Side-chain substitutions in an antibody Fv designed against RelE

The target is the addiction module toxin RelE from Candidatus Paceibacterota.

Target sequence: MYAVKFTRSAKKSFSKIATREQKRIALAIEKLAQDPTIGKSLKGVLKNLWSLRIGAYRVIYQIVKKELVIMVFAVGHRREIYR

Starting Fv, numbered sequentially along each chain: VH: QVQLVQSGAEVKKPGASVKVSCKASGYTFTSYWMSWVRQAPGQGLEWMGVIYSSGSTEYAQKLQGRVTMTTDTSTSTAYMELRSLRSDDTAVYYCARQGLWRLDVWGQGTTVTVSS VL: DIQMTQSPSSLSASVGDRVTITCRASEDIIFFFSWYQQKPGKAPKLLIYAFVTLATGVPSRFSGSGSGTDFTLTISSLQPEDFATYYCQQFLKKATFGQGTKLEIK

Folding the sequences together gives this model.
């Protein structure tokens, strides 16, 4: 099982999300900790990052395999997450 | 079917050490972490530390230097050793299976009494 | 280190009452939060995890709510078996418990 850590920016973004969506995102992240590869590997300037889809929301994360850590860099609506 | 079974009660003198075992069954031992939690008589729950599936550990600040947590994956057993015992270490000691944000399965508890 | 402060420390209520217990974190803990019930002489039992998710087998009269630092456990209609001590716990950093809330029969 991977540990999950949030950047300060990701924490702040998550706190602005409605409770119902926070619950769905939290449960999806629990699955991610068991298998970080269930998301999509990103390309281009976001190489080495991954995206997990939860409805209209996205979690952008890095797999730090050596440390067994998932670093969450961004959480938000798909229209806003790549800004 | 998921169970955590702990070793029996212990009576110790101040300055001694205690090592409590926690045998896990009914799940993949390496897929979860193990926390240790103690409770002094009439008091609340005190988190002592966690051992991760990697073998690395994280301890409560007040216990740093006195506690060692280990696992034996071949026997699916976790261990907690507390050294230099004092009378205020008298407590029930629990192991608990840890996911990301929950302690979902608990051992039955091990009473450790430290008395002169 | 993150401190968890429960309120109240103890409370008396009657069967059928609605009860709320609060827990405040010293910093934003996101959803790294759970509630436990403990009866005398027994190991604690998980009630709620990820701040609002009911654990398997927990009656629907239990519910969690909260935002970042402030979390509430609600029991909508107390039953005789609900008289116990309740603990909150955070899992963001060096998992710490609140001091507990003892719920007693009035």
């Amino acid at each position: 099982m991977y540990a999950v850590k949030f950047t300060r920016s990701a924490k702040k973004s998550f706190s602005k999300i409605a409770t119902r969506e926070q619950k769905r995102i939290a449960l999806a992240i629990e699955k991610l900790a068991q298998d970080p590869t269930i998301g999509k590997s990103l390309k281009g300037v976001l190489k080495n990052l991954w995206s997990l889809r939860i409805g209209a929301y996205r979690v952008i994360y890095q797999i730090v395999k050596k440390e067994l850590v998932i670093m969450v860099f961004a959480v938000g609506h798909r229209r806003e997450i790549y800004r | 079917q998921v169970q955590l079974v702990q070793s029996g009660a212990e009576v110790k003198k101040p300055g001694a050490s205690v090592k409590v075992s926690c045998k896990a069954s009914g799940y993949t031992f390496t897929s979860y972490w193990m926390s240790w939690v103690r409770q002094a008589p009439g008091q609340g729950l005190e988190w002592m530390g966690v051992i991760y599936s990697s073998g690395s550990t994280e301890y409560a600040q007040k216990l740093q230097g006195r506690v060692t947590m280990t696992t034996d994956t071949s026997t699916s057993t976790a261990y907690m050793e507390l050294r230099s015992l004092r009378s205020d270490d008298t407590a029930v000691y629990y192991c608990a299976r840890q996911g990301l944000w929950r302690l979902d399965v608990w051992g039955q508890g091990t009473t450790v009494t430290v008395s002169s | 280190d993150i401190q968890m402060t429960q309120s109240p420390s103890s409370l008396s209520a009657s069967v059928g009452d609605r009860v709320t217990i609060t827990c405040r974190a010293s910093e934003d803990i996101i959803f790294f939060f759970s509630w436990y019930q403990q009866k005398p002489g027994k190991a604690p039992k998980l009630l709620i995890y990820a701040f609002v998710t009911l654990a398997t087998g927990v009656p629907s009269r239990f519910s969690g709510s909260g935002s970042g630092t402030d979390f509430t456990l609600t029991i909508s209609s107390l039953q005789p078996e609900d008289f116990a001590t309740y603990y909150c716990q955070q899992f963001l950093k060096k998992a710490t418990f609140g001091q507990g809330t003892k719920l007693e029969i009035k």

Every structure and effect described here comes from computation rather than measurement.

1. H:L100F, in CDR-H3, is predicted to diminish binding relative to the starting design, our initial reference. (H: and L: mark the heavy and light chains; target residues have no prefix.) Leucine rests against the nonpolar V4, I29 and A33. Phenylalanine keeps these neighbours and also reaches E30, so lost contacts do not explain the result. The larger, flat ring may simply fit the patch less comfortably. Leucine stays.

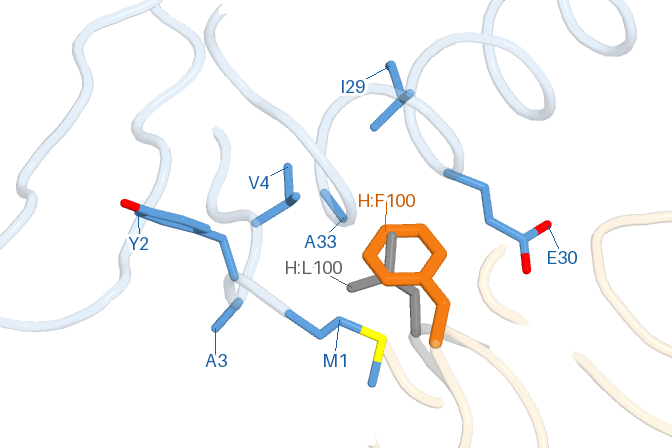
H:L100F near target V4, I29, E30 and A33, with the old side chain gray, the new one orange and target residues blue. Only one of the repeated predictions is pictured each time, with dashes for its possible hydrogen bonds; the text counts only contacts that most of the models share.

2. With H:W33I, in CDR-H1, predicted binding diminishes sharply. Tryptophan lies across M1, Y2 and A3 at the target's N terminus, whereas the isoleucine mutant cannot be placed reliably on the target. A compact, branched side chain probably cannot cover this stretch as a broad ring does. The reference is unchanged.

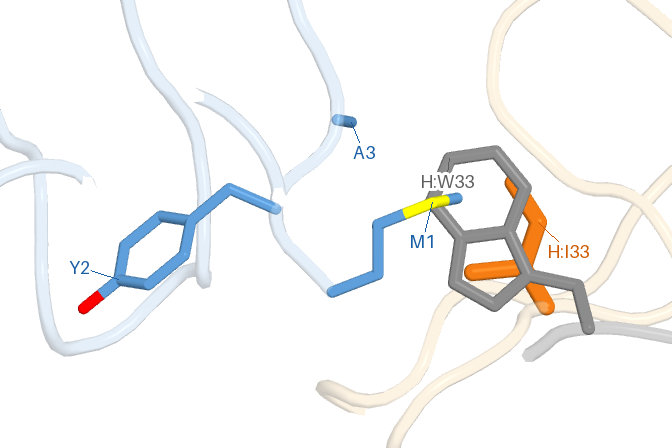
H:W33I beside target residues M1, Y2 and A3.

3. Removing a CDR-H3 side chain through H:L100G is expected to diminish binding. Leucine's contacts with V4, I29 and A33 disappear, and glycine only grazes M1. Next door, H:W101 picks up V4 but gives up A26. The likely costs are a poorly covered hydrophobic patch and a more flexible loop, and leucine is retained.

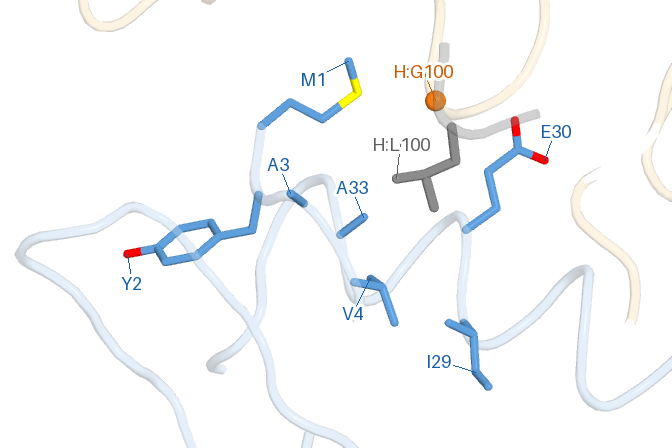
H:L100G with target residues including M1, V4, I29 and A33.

4. H:L100R puts a positive charge at the same position and is predicted to diminish binding greatly. No dependable bound arrangement emerges, so arginine's contacts cannot be read. Burying a charge where leucine meets V4, I29 and A33 would plausibly be costly, even with acidic E30 nearby. The mutant is discarded.

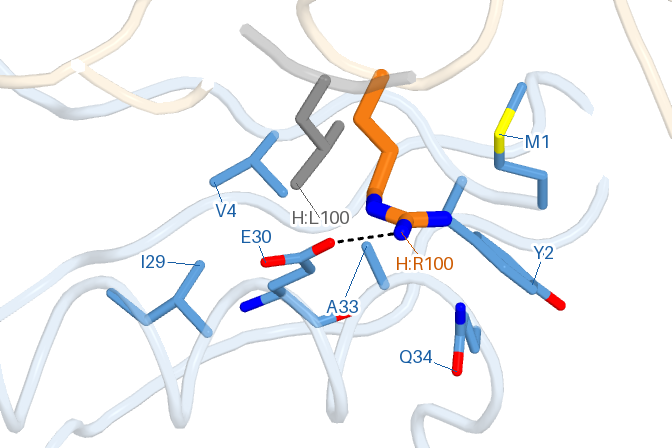
H:L100R and the target surface around V4, I29, E30 and A33.

5. H:R102Y, also in CDR-H3, is predicted to boost binding. Arginine forms a salt bridge with E30 on a target helix; tyrosine instead hydrogen-bonds to that glutamate and lies against it. A salt bridge can be worth little once both charges shed their water, which may explain why a neutral ring with a hydroxyl does better. This mutant becomes the reference.

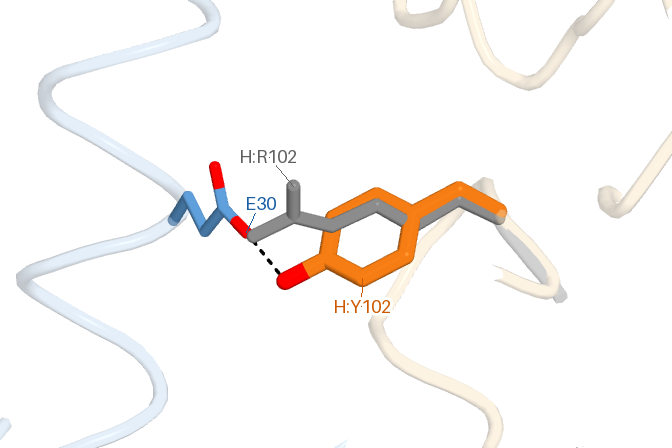
H:R102Y next to target residue E30.

6. A boost in predicted binding follows H:W33F in CDR-H1. The smaller ring still covers M1, Y2 and A3, and nearby residues join in: H:T30 makes a backbone-to-backbone hydrogen bond with M1, H:S53 bonds to the M1 backbone, and H:S54 meets L68. Contacts lapse between H:W101 and E30, L:I30 and F6, and L:F51 and Q22. Phenylalanine seems to let the heavy-chain loops settle closer to the target's N terminus. It is carried forward.

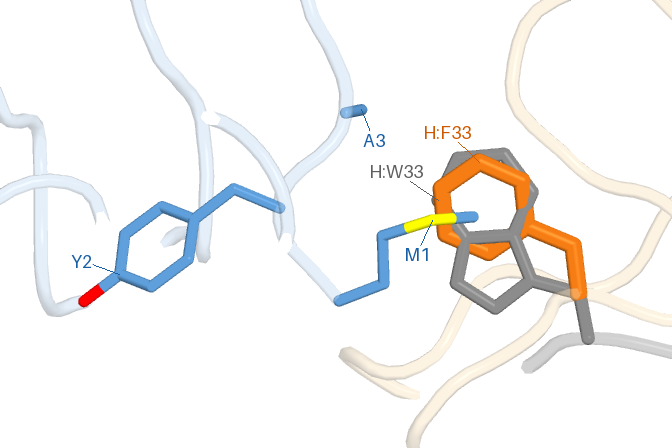
H:W33F at the target's M1, Y2 and A3.

7. L:F31W, in CDR-L1, leaves predicted binding essentially unchanged. Phenylalanine touches F6, F14 and A26, and tryptophan extends this footprint to Q22 and I29. Meanwhile, the backbone hydrogen bond from L:D28 to K11 is lost. The gain and loss may cancel, a reason to inspect a substitution's neighbours too. The reference keeps phenylalanine.

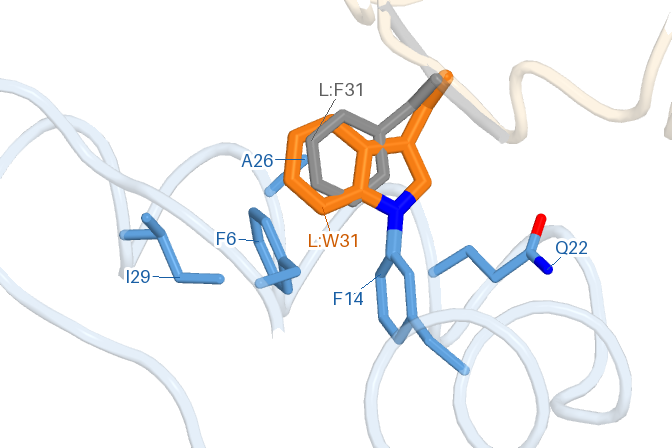
L:F31W among target residues F6, F14, Q22, A26 and I29.

8. Back in CDR-H3, H:W101I diminishes modelled binding. Tryptophan leans on A26 and I29, but isoleucine finds no lasting partner. L:I30 gains F6 and L:F31 gains I29, while H:F33 loses Y2 and H:L100 loses M1. Isoleucine apparently gives up the ring's contacts without supplying an interaction of its own, so hydrophobicity alone seems insufficient here. The substitution is dropped.

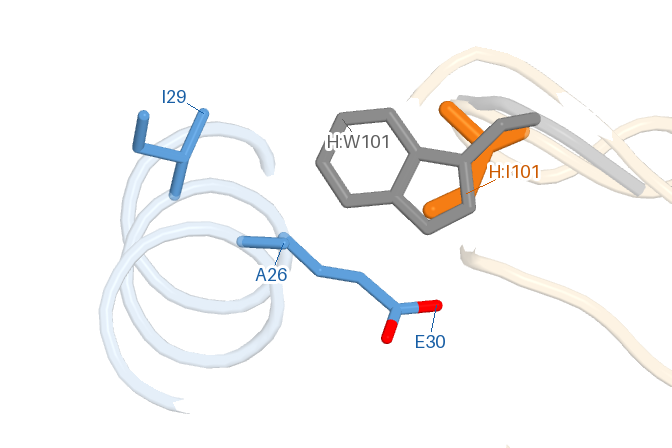
H:W101I alongside target residues A26, I29 and E30.

9. H:G99K adds a long, charged side chain to CDR-H3 and is predicted to diminish binding. Glycine scarcely reaches M1, whereas lysine forms a salt bridge with E30. However, H:L100 parts from I29, H:W101 parts from A26, and L:D28 loses its backbone hydrogen bond to K11. Making room for lysine probably disturbs more than the charge pair repays. Glycine remains.

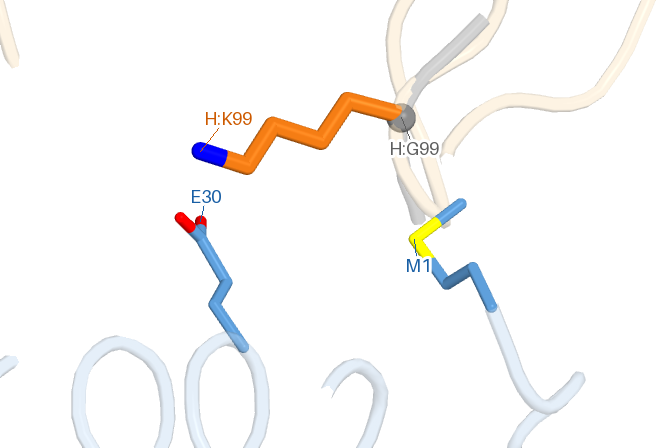
H:G99K with target residues M1 and E30.

10. Adding a hydroxyl in CDR-L1 through L:F32Y is expected to boost binding. The ring stays against F6, and tyrosine adds a hydrogen bond to the backbone of V4 in the same target strand. H:W101 regains E30 and L:I30 regains F6, although H:Y102 now holds E30 only by its hydrogen bond. The benefit plausibly comes from satisfying a backbone polar group while preserving the aromatic contact. This is the new reference.

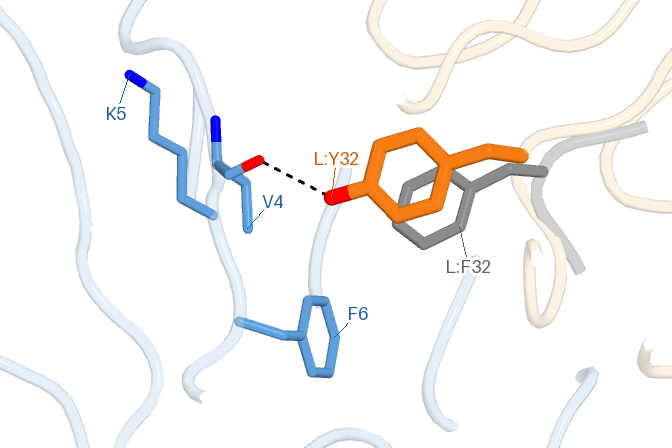
L:F32Y beside target residues V4, K5 and F6.

11. Predicted binding diminishes steeply with H:Y102P in CDR-H3. Tyrosine's hydrogen bond to E30 disappears, and proline makes no consistent contact with the target. Proline also restricts the backbone and removes its amide hydrogen, so an altered loop shape may add to the penalty. Tyrosine is kept.

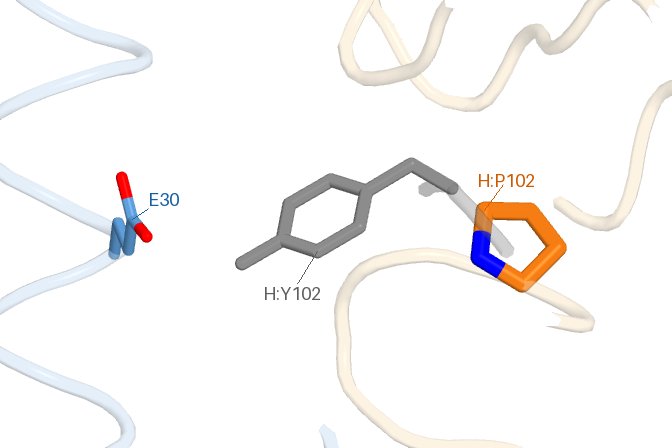
H:Y102P and target residue E30.

12. H:S54E, in CDR-H2, is predicted to diminish binding. Both serine and glutamate touch L68, but the mutant loses a contact between H:Y52 and A3. The new charge gains no salt bridge and might be repelled by the target's E67, though the contacts do not establish this. The reference retains serine.

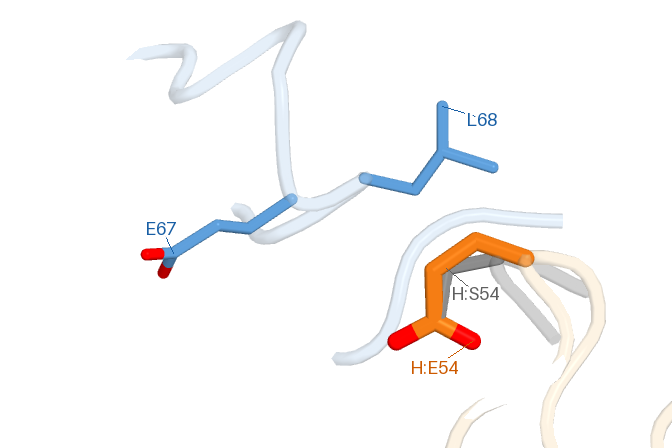
H:S54E near target residues E67 and L68.

13. In CDR-H1, H:F33L greatly diminishes computed binding. Phenylalanine spans M1, Y2 and A3, while leucine reaches only M1. Across the interface, L:D28 also loses a hydrogen bond to S15. Together with the isoleucine mutant, this suggests that the target's N terminus needs a flat aromatic face. Phenylalanine stays.

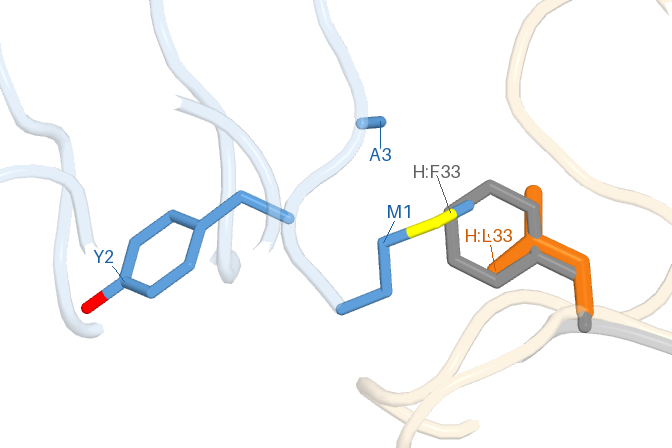
H:F33L with the target's M1, Y2 and A3.

14. H:L100F, repeated in CDR-H3 of the current reference, is now predicted to diminish binding severely. Leucine here touches M1, V4, I29, E30 and A33, and phenylalanine loses M1 and A33. H:W101 also shifts from I29 to L27. The penalty is larger than before, perhaps because the revised interface leaves less room for a ring. Leucine is again retained.

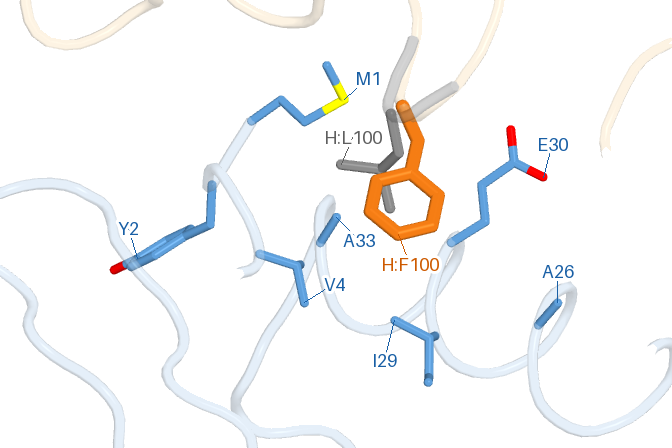
H:L100F amid target residues including M1, V4, I29, E30 and A33.

15. H:W101S places a small polar residue in CDR-H3 and is predicted to boost binding. Tryptophan's contacts with A26, I29 and E30 give way to a serine hydrogen bond to E30. H:Y102 loses its own bond to E30 but lies against it again, L:F31 reaches I29, and framework residue L:Y49 meets L27, while H:L100 loses M1. Unlike isoleucine, serine offers the glutamate a polar partner, and its small size may let the light chain approach the helix. The substitution is kept.

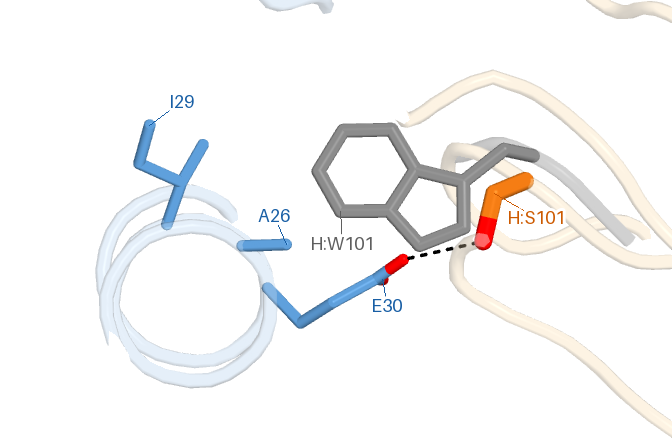
H:W101S facing target residues A26, I29 and E30.

The best design combines H:W33F, H:W101S, H:R102Y and L:F32Y. Its interface is modelled with confidence, and it is predicted to bind far better than the starting Fv.

Final sequence: VH: QVQLVQSGAEVKKPGASVKVSCKASGYTFTSYFMSWVRQAPGQGLEWMGVIYSSGSTEYAQKLQGRVTMTTDTSTSTAYMELRSLRSDDTAVYYCARQGLSYLDVWGQGTTVTVSS VL: DIQMTQSPSSLSASVGDRVTITCRASEDIIFYFSWYQQKPGKAPKLLIYAFVTLATGVPSRFSGSGSGTDFTLTISSLQPEDFATYYCQQFLKKATFGQGTKLEIK

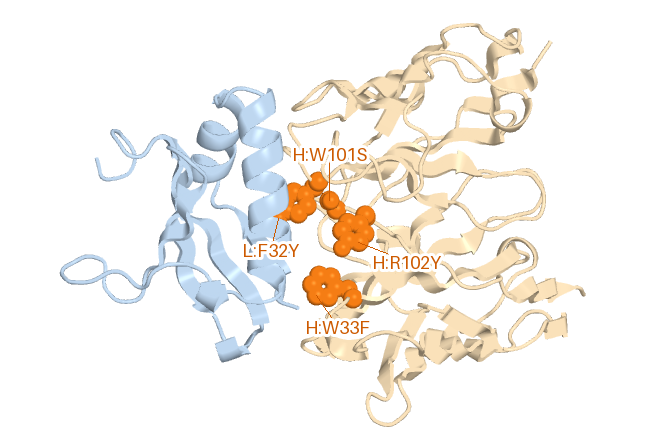
The final complex, with the target pale blue, the binder pale orange and side chains that differ from the start shown as orange spheres.

Against this target, the predictions favor an aromatic ring at H:33 over M1, Y2 and A3, with phenylalanine ahead of tryptophan. At H:100, leucine suits the V4, I29 and A33 patch better than any alternative tried. Around E30, they favor neutral, hydroxyl-bearing side chains: serine at H:101 and tyrosine at H:102. Tyrosine at L:32 serves both F6 and the V4 backbone, while L:I30 and L:F31 cover F6 and F14, with no predicted benefit from a larger ring at L:31.

The predictions argue against isoleucine or leucine at H:33, lysine at H:99, phenylalanine, glycine or arginine at H:100, isoleucine at H:101, proline at H:102 and glutamate at H:54. Overall, they favor closely fitted hydrophobic side chains and well-placed hydroxyls over added bulk or charge.